Binder recognition of a DUF2948 domain

A tryptophan on a loop near the C-terminus marks one end of the binding site on this target, a DUF2948 domain-containing protein from Alphaproteobacteria. The site continues across β-strands bearing both nonpolar and charged side chains. All structures and changes in binding described here come from computation, and none has been checked by experiment.

Target sequence: MDIIKLHLFGKDDEDYNVLSSLIQDAAVPISEIKFELIRKQFIIVCSRYVWENKVRNKESMRVVSGVCFDNVLKVKKKNFPPKNSQHILNFLTAKRKENYVELIFSGEIIIKLEGNMISFRIDDLNKEWPTIFSPSHNLN

Starting minibinder, 73 residues: QSEADKKIEKFLSGDNGLAKYLYKQMEALVKKAEKDGDDKKVLEPKEHLLEALEQVKEFFEKHPGSADLSDEQ

Structure prediction before any mutation:
Amino acid sequence: MDIIKLHLFGKDDEDYNVLSSLIQDAAVPISEIKFELIRKQFIIVCSRYVWENKVRNKESMRVVSGVCFDNVLKVKKKNFPPKNSQHILNFLTAKRKENYVELIFSGEIIIKLEGNMISFRIDDLNKEWPTIFSPSHNLN
Amino acid sequence: QSEADKKIEKFLSGDNGLAKYLYKQMEALVKKAEKDGDDKKVLEPKEHLLEALEQVKEFFEKHPGSADLSDEQ
């Protein structure tokens, strides 16, 4: 079976459900979160568990992925760790509403993206690599 | 000290939380493979780490960010 780099675009509720599934329990270093105001882009880079490999009965793998959200006019944060803390966030889900998207992380940490018709692109940036660090809800 | 080691150290010396996270992941994987006597599962770990870091660098060069992400509670 060939290794396939993920490259997806999304904009509607179903697409956001797919995004949430793809990056569930992803490790998101706060240093790799950026907002480009002029380009209206919000960007994260994360280490995601390759969930699609479980469907294929393949070995546990992780891959580094970039997620770019477009049409973002404003970003708000709740319970966000101190800027210099080297925290690694644990991604839970993305919820789409009419005029915003909420990125929800463990520890009641929320990033709210405000804008109209916020779309996203997710790209795997490197080749997937073996891991011994599986998501916590399935560690046995 | 190899050329790969020097490049990795440059990534780790900055404020690069992803590099530090990925380095710890690589280190744990290599140690587990050594403990289990299964070195063949982890081929060229430093080269893989460098590929990931260089791809992330290239990604951000295509998406240069300048705005601080401030806390607006």

The binder's second and third helices cover target residues Ile43, Val45 and Val64 and reach the tryptophan, Trp129. Its C-terminal tail runs past the target's Phe35 and Lys77. Each mutant is made from, and compared with, the template, meaning the best design so far.

1. A52V/A67E is predicted to diminish binding. In the binder's third helix, Val52 keeps alanine's contact with target Asn126 and also reaches Val64. In the tail, Ala67 shares a backbone hydrogen bond with target Phe35, whereas Glu67 has no lasting partner. Either that loss or the presence of a β-branched residue in a helix could be responsible.

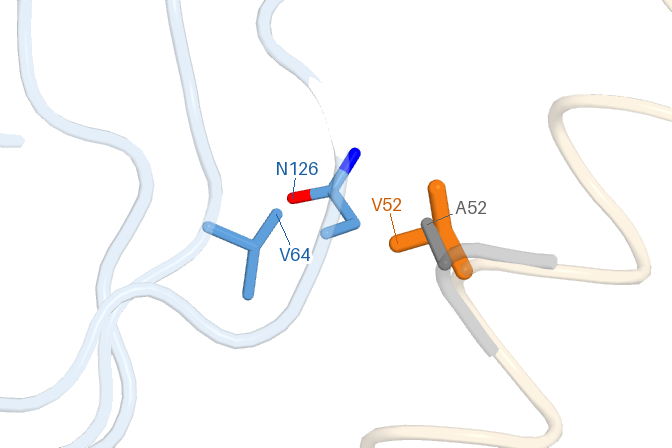
A52V beside target Val64 and Asn126, with the old side chain gray, the new one orange and target residues blue. These views use one predicted model apiece and draw its polar contacts as dashes; the description keeps to bonds found in a majority of the models.

2. K41I/A52F ranks far lower than the starting design, and the mutant cannot be placed reliably on the target. In the template, loop residue Lys41 only grazes target Glu59 and Pro130, while Ala52 sits against target Asn126. A phenyl ring may be too large for position 52, although the accompanying edit leaves this uncertain.

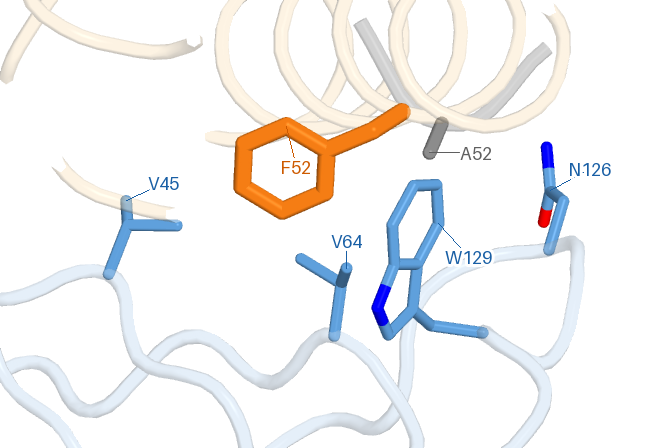
A52F with target Val45, Val64, Asn126 and Trp129.

3. F60H/S70D is favored by the calculation and becomes the template. At the end of the third helix, His60 gives up phenylalanine's contacts with target Ile43 and Val45, stays against Lys34 and forms a hydrogen bond to Glu32. Binder residue 70 retains a backbone hydrogen bond with target Lys77, which gains a salt bridge to binder Asp71 and a backbone bond to binder Glu72. A polar partner for the target glutamate and a better secured tail are both plausible contributors.

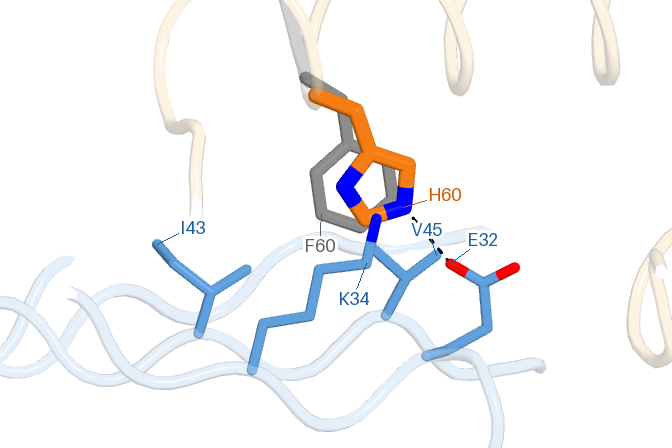
F60H with target Glu32, Lys34, Ile43 and Val45.

4. With P64Y/S66E, the modelled interaction gets weaker. Near the start of the tail, Tyr64 exchanges proline's contact with target Arg39 for contacts with Lys34, Glu36 and Ile43. Glu66 lacks serine's backbone bond to target Phe35, and further along, binder Asp68 and Leu69 lose their polar links to target Lys83 and Lys77, respectively. Together the edits appear to unsettle the tail.

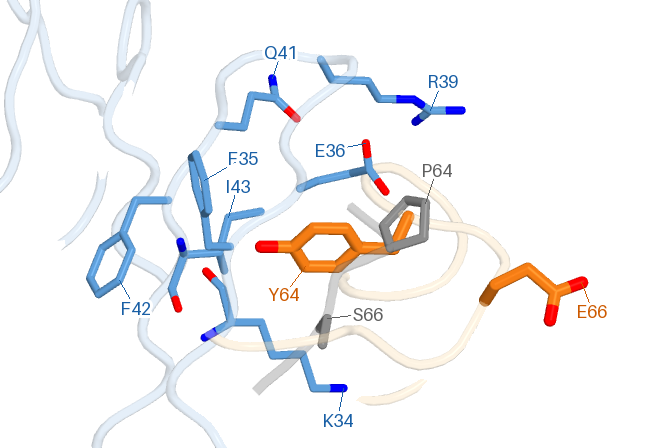
P64Y/S66E among target residues including Lys34, Phe35, Glu36, Arg39 and Ile43.

5. E44I is expected to be a much weaker binder. The binder's loop glutamate hardly meets target Trp129, whereas isoleucine rests against both Trp129 and Pro130. The tryptophan also changes its other partners, losing binder Leu29 and His48 and gaining Leu22 and Leu49. The added nonpolar contact may therefore come at the price of a more favorable arrangement around the indole ring.

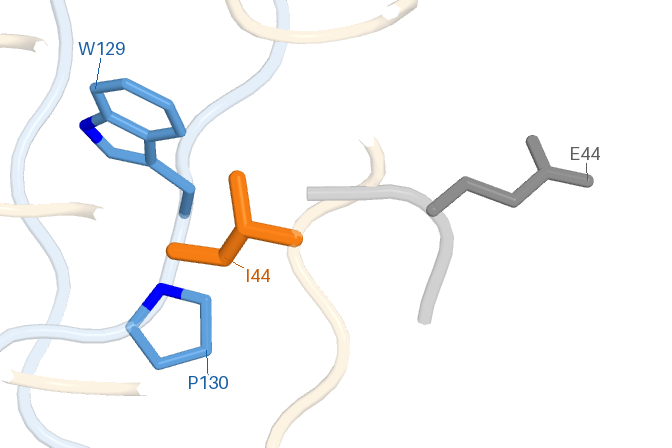
E44I near target Trp129 and Pro130, with the old binder superimposed on the new pose.

6. H60Y/H63Y is predicted to boost binding, and both edits are carried forward. Tyr60 keeps the hydrogen bond to target Glu32 and the contact with Lys34, and recovers the contact with Val45. Tyr63 extends histidine's reach from target Ile43 to Gln41 and Cys68. Tyrosine offers both a broad ring and a hydroxyl, which seems to suit this mixed surface, but the contribution of each edit is unresolved.

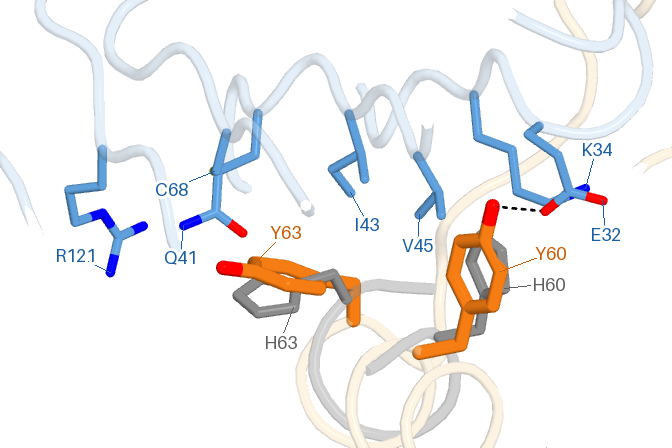
H60Y/H63Y with target Glu32, Lys34, Gln41, Ile43, Val45, Cys68 and Arg121.

7. V56M is strongly disfavored by the calculation. Val56, in the third helix, lies against target Val45, and methionine stretches on to Val64. Binder Leu18 picks up target Val45 and Cys46, while the tail loses the Ser66 contacts with target Lys34 and Glu36 and the Asp68 salt bridge to that lysine. The longer side chain probably overfills a close fit, with effects that spread along the interface.

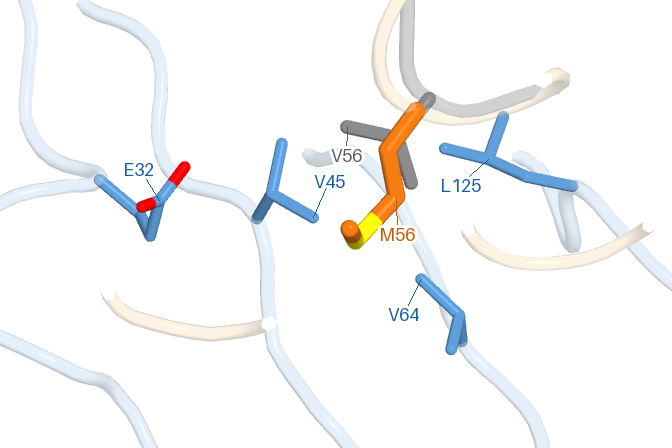
V56M with target Glu32, Val45, Val64 and Leu125.

8. L18Q/L69A is predicted to diminish binding greatly. In the second helix, Leu18 rests on target Pro29 and Glu32; glutamine leaves the proline, meets Val45 and makes a backbone hydrogen bond with Glu32. In the tail, Ala69 forms backbone bonds with target Ile33 and Lys77 but lacks leucine's contacts with Phe42, Val75 and Phe80. The hydrogen bonds apparently cannot make up for the nonpolar surface lost at one or both positions.

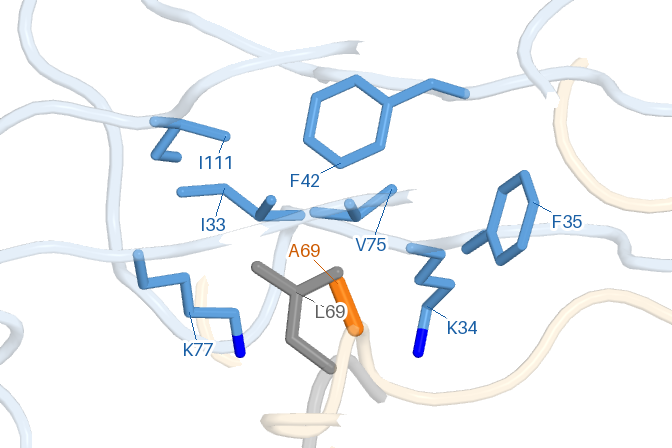
L69A among target residues including Ile33, Lys34, Phe42, Val75 and Lys77.

9. L18F ranks lower than the template. The ring keeps target Pro29, leaves Glu32 and spreads over Val45, Cys46, Ser47 and Val64. Binder Gly17 loses its backbone bond to target Ser31, and binder Tyr60 trades its hydrogen bond to the target's Glu32 side chain for bonds to the target backbone. The extra bulk seems to disturb neighboring polar contacts.

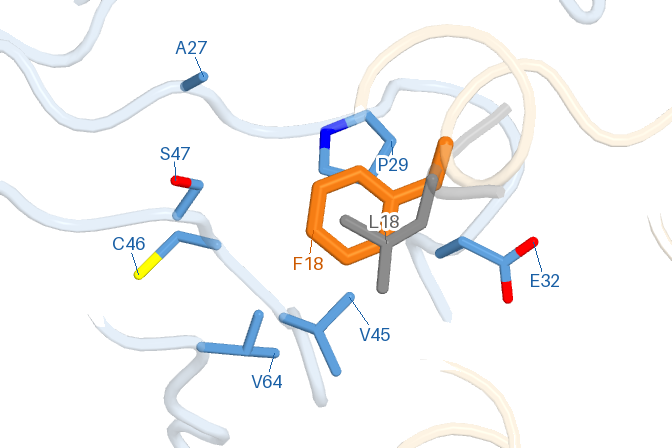
L18F with target Ala27, Pro29, Glu32, Val45, Cys46, Ser47 and Val64.

10. Y21M/D70F is expected to bind more weakly. In the second helix, Met21 retains tyrosine's contacts with target Ala27 and Ile88 but swaps Ser47 for Pro29. In the tail, Phe70 adds target Ile30 and Phe80 to the existing Lys83 contact. The cost could lie in losing a rigid ring at position 21 or a negative charge near the lysine.

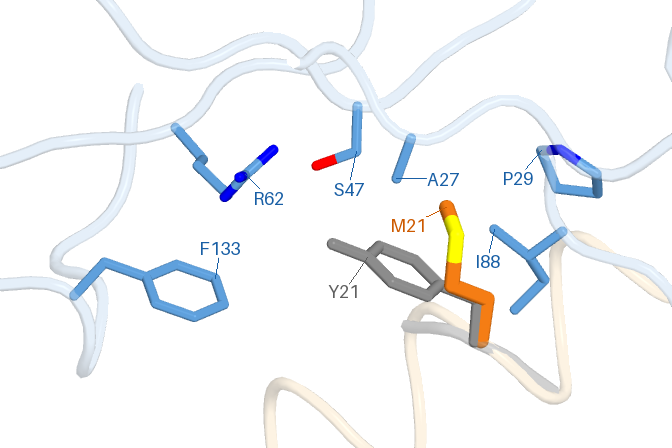
Y21M with target Ala27, Pro29, Ser47, Arg62, Ile88 and Phe133.

11. With D71Q, the modelled interaction gets stronger, and this mutant becomes the template. Before the edit, Asp71 merely brushes target Lys83. Glutamine lies against target Phe35 and Leu37 and hydrogen-bonds to their backbone. Binder Ser66 also regains its backbone bond to target Phe35, and binder Pro64 its contact with target Arg39. A longer, neutral amide can donate hydrogen bonds as well as accept them, which probably helps fasten the tail.

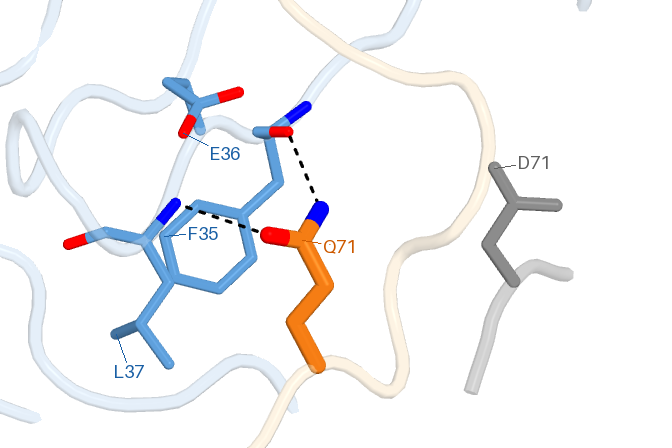
D71Q near target Phe35, Glu36 and Leu37, with the old binder superimposed on the new pose.

12. L69Y is disfavored by the calculation. Leucine contacts target Ile33, Lys34, Lys77 and Phe80; tyrosine leaves Lys34 and adds Phe35, Phe42 and Val75. Binder Gln71, however, loses its hydrogen bonds to the backbone of target Phe35 and Leu37. Making room for the ring may pull the end of the tail out of position.

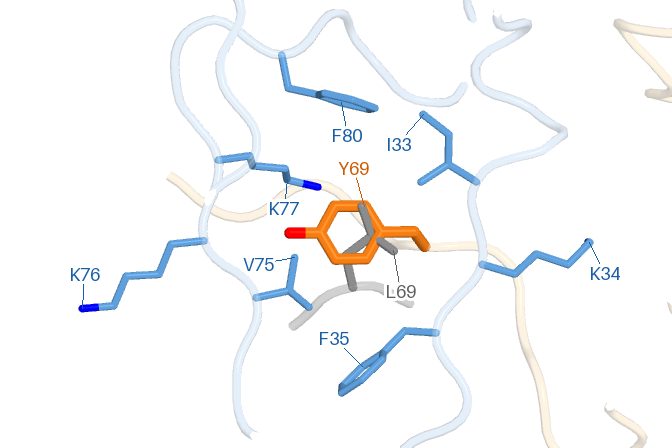
L69Y with target Ile33, Lys34, Phe35, Val75, Lys76, Lys77 and Phe80.

13. K41L/L69Y ranks lower than the template. Leu41, like the lysine it replaces, stays at the fringe near target Pro130. Tyr69 again reaches target Phe42 and Val75, and binder Gln71 again loses its bond to the backbone of target Phe35. The recurrence supports the idea that tyrosine interferes with the glutamine, and the loop edit offers no rescue.

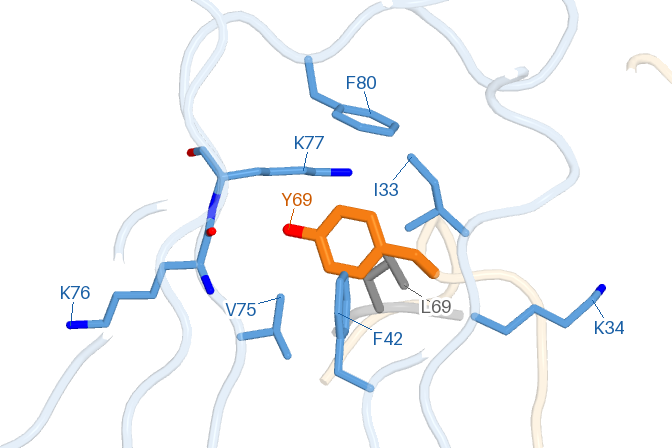
L69Y with target Ile33, Lys34, Phe42, Val75, Lys76, Lys77 and Phe80.

14. Y63A is predicted to diminish binding. The tyrosine covers target Ile43 and Cys68, whereas alanine only skims Arg39 and Gln41. The binder shifts, its Lys62 and Pro64 leave target Arg39, and its Ser66 loses the bond to target Phe35. This single edit suggests that the ring helps seat the junction between helix and tail.

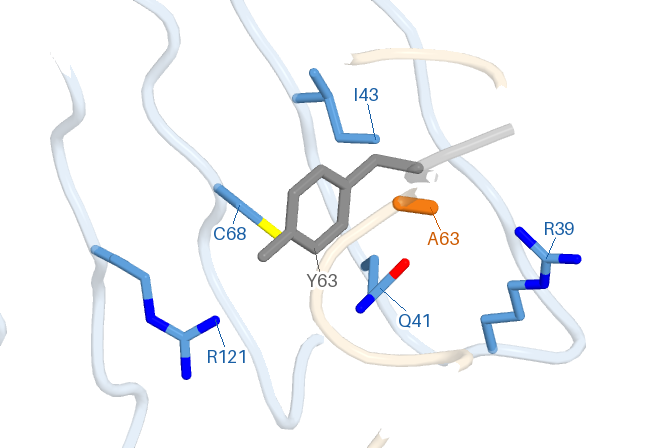
Y63A with target Arg39, Gln41, Ile43, Cys68 and Arg121.

15. E72W is expected to be a weaker binder. Glu72 makes only glancing contact with target Leu37 and Lys74, while tryptophan settles against Phe35, Phe42 and Val75. The backbone bond with target Phe35 passes from binder Ser66 to Ala67, and binder Lys62 and Pro64 lose target Arg39. The indole seems to gain its nonpolar site by rearranging the tail unfavorably.

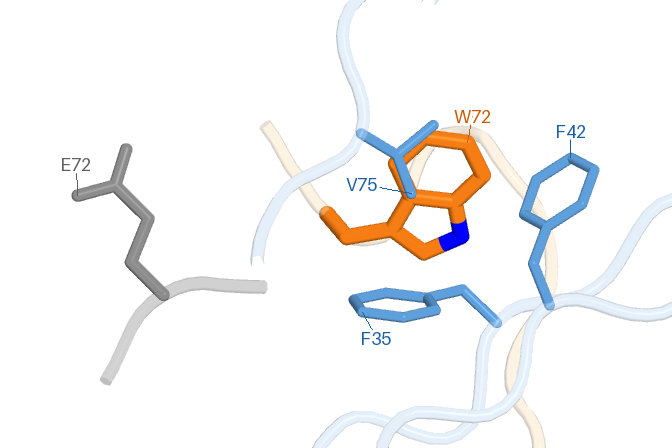
E72W near target Phe35, Phe42 and Val75, with the old binder superimposed on the new pose.

16. With Q55W/G65W, the modelled interaction gets much weaker. In the third helix, Trp55 contacts target Leu125, as glutamine does. Trp65 replaces a scarcely engaged glycine and leans on target Glu36, Arg39 and Gln41, while binder Lys62, Pro64 and Ser66 lose their links to target Arg39 and Phe35. The loop may need glycine's small size or flexibility, though a penalty at position 55 cannot be excluded.

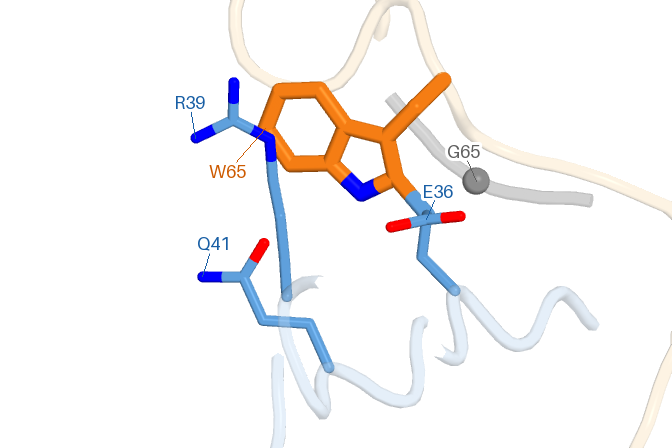
G65W near target Glu36, Arg39 and Gln41, with the old binder superimposed on the new pose.

17. A28G/L43R is disfavored by the calculation. Removing the Ala28 methyl group from the second helix ends its contact with target Phe133, and binder Lys32 loses target Ile132. In the binder's loop, Arg43 gives up leucine's faint contact with target Trp129. Glycine may also loosen the helix, but either edit could weaken the hold on this target loop.

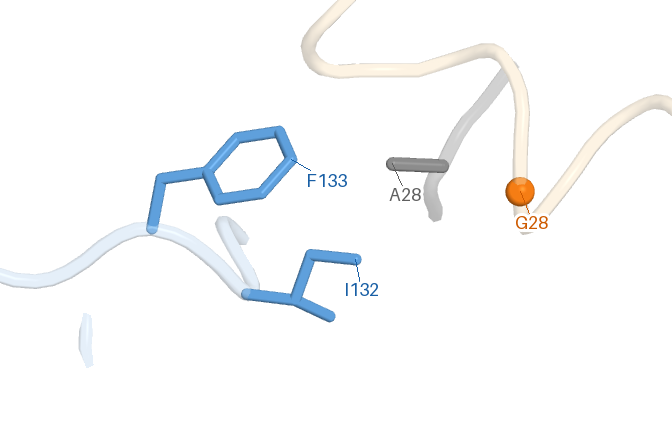
A28G with target Ile132 and Phe133.

18. K20R leaves predicted binding essentially unchanged, and the template is retained. At this position in the second helix, lysine and arginine alike only just reach target Gln86. Exchanging one positive side chain for another at the rim presumably alters little.

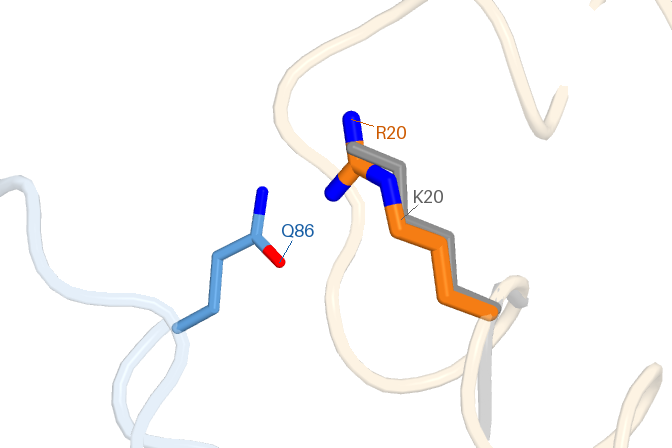
K20R beside target Gln86.

The best design overall is mutant 11, which carries F60Y/H63Y/S70D/D71Q relative to the start. It ranks far higher than the starting design, and its interface is predicted with confidence.

Final sequence: QSEADKKIEKFLSGDNGLAKYLYKQMEALVKKAEKDGDDKKVLEPKEHLLEALEQVKEFYEKYPGSADLDQEQ

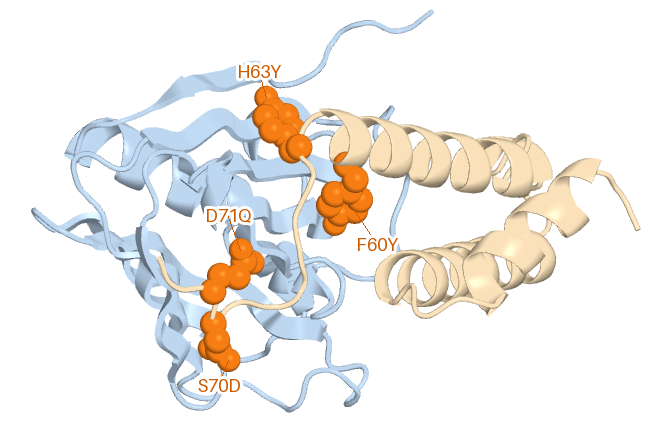
The final complex, with the target pale blue, the binder pale orange and side chains that differ from the start as orange spheres.

The predictions favor a closely fitted nonpolar center: binder Leu18 against target Pro29, binder Val56 against target Val45, and the binder's Phe59, never varied here, across the strands. Binder Tyr21 covers target Ala27 and Ile88, while binder Ala28, Leu29 and His48 meet the target loop bearing Trp129. Near the end of the third helix, the preferred side chains are a ring at position 60 that can hydrogen-bond to target Glu32, and another at 63 over target Ile43 and Cys68. In the tail, the favored combination is leucine at 69, aspartate at 70 paired with target Lys77, and glutamine at 71 bonded to the backbone of target Phe35 and Leu37.

The calculations argue against adding bulk simply to touch more of the target. Larger residues at binder positions 18, 56, 69 and 72, and isoleucine at 44, all make new contacts yet rank lower as existing ones give way. Removing the ring at 63 is also disfavored. On the less direct evidence of paired edits, the predictions favor keeping positions 52 and 65 small, retaining the leucines at 18 and 69, and preserving the tail's backbone pairing with target Phe35.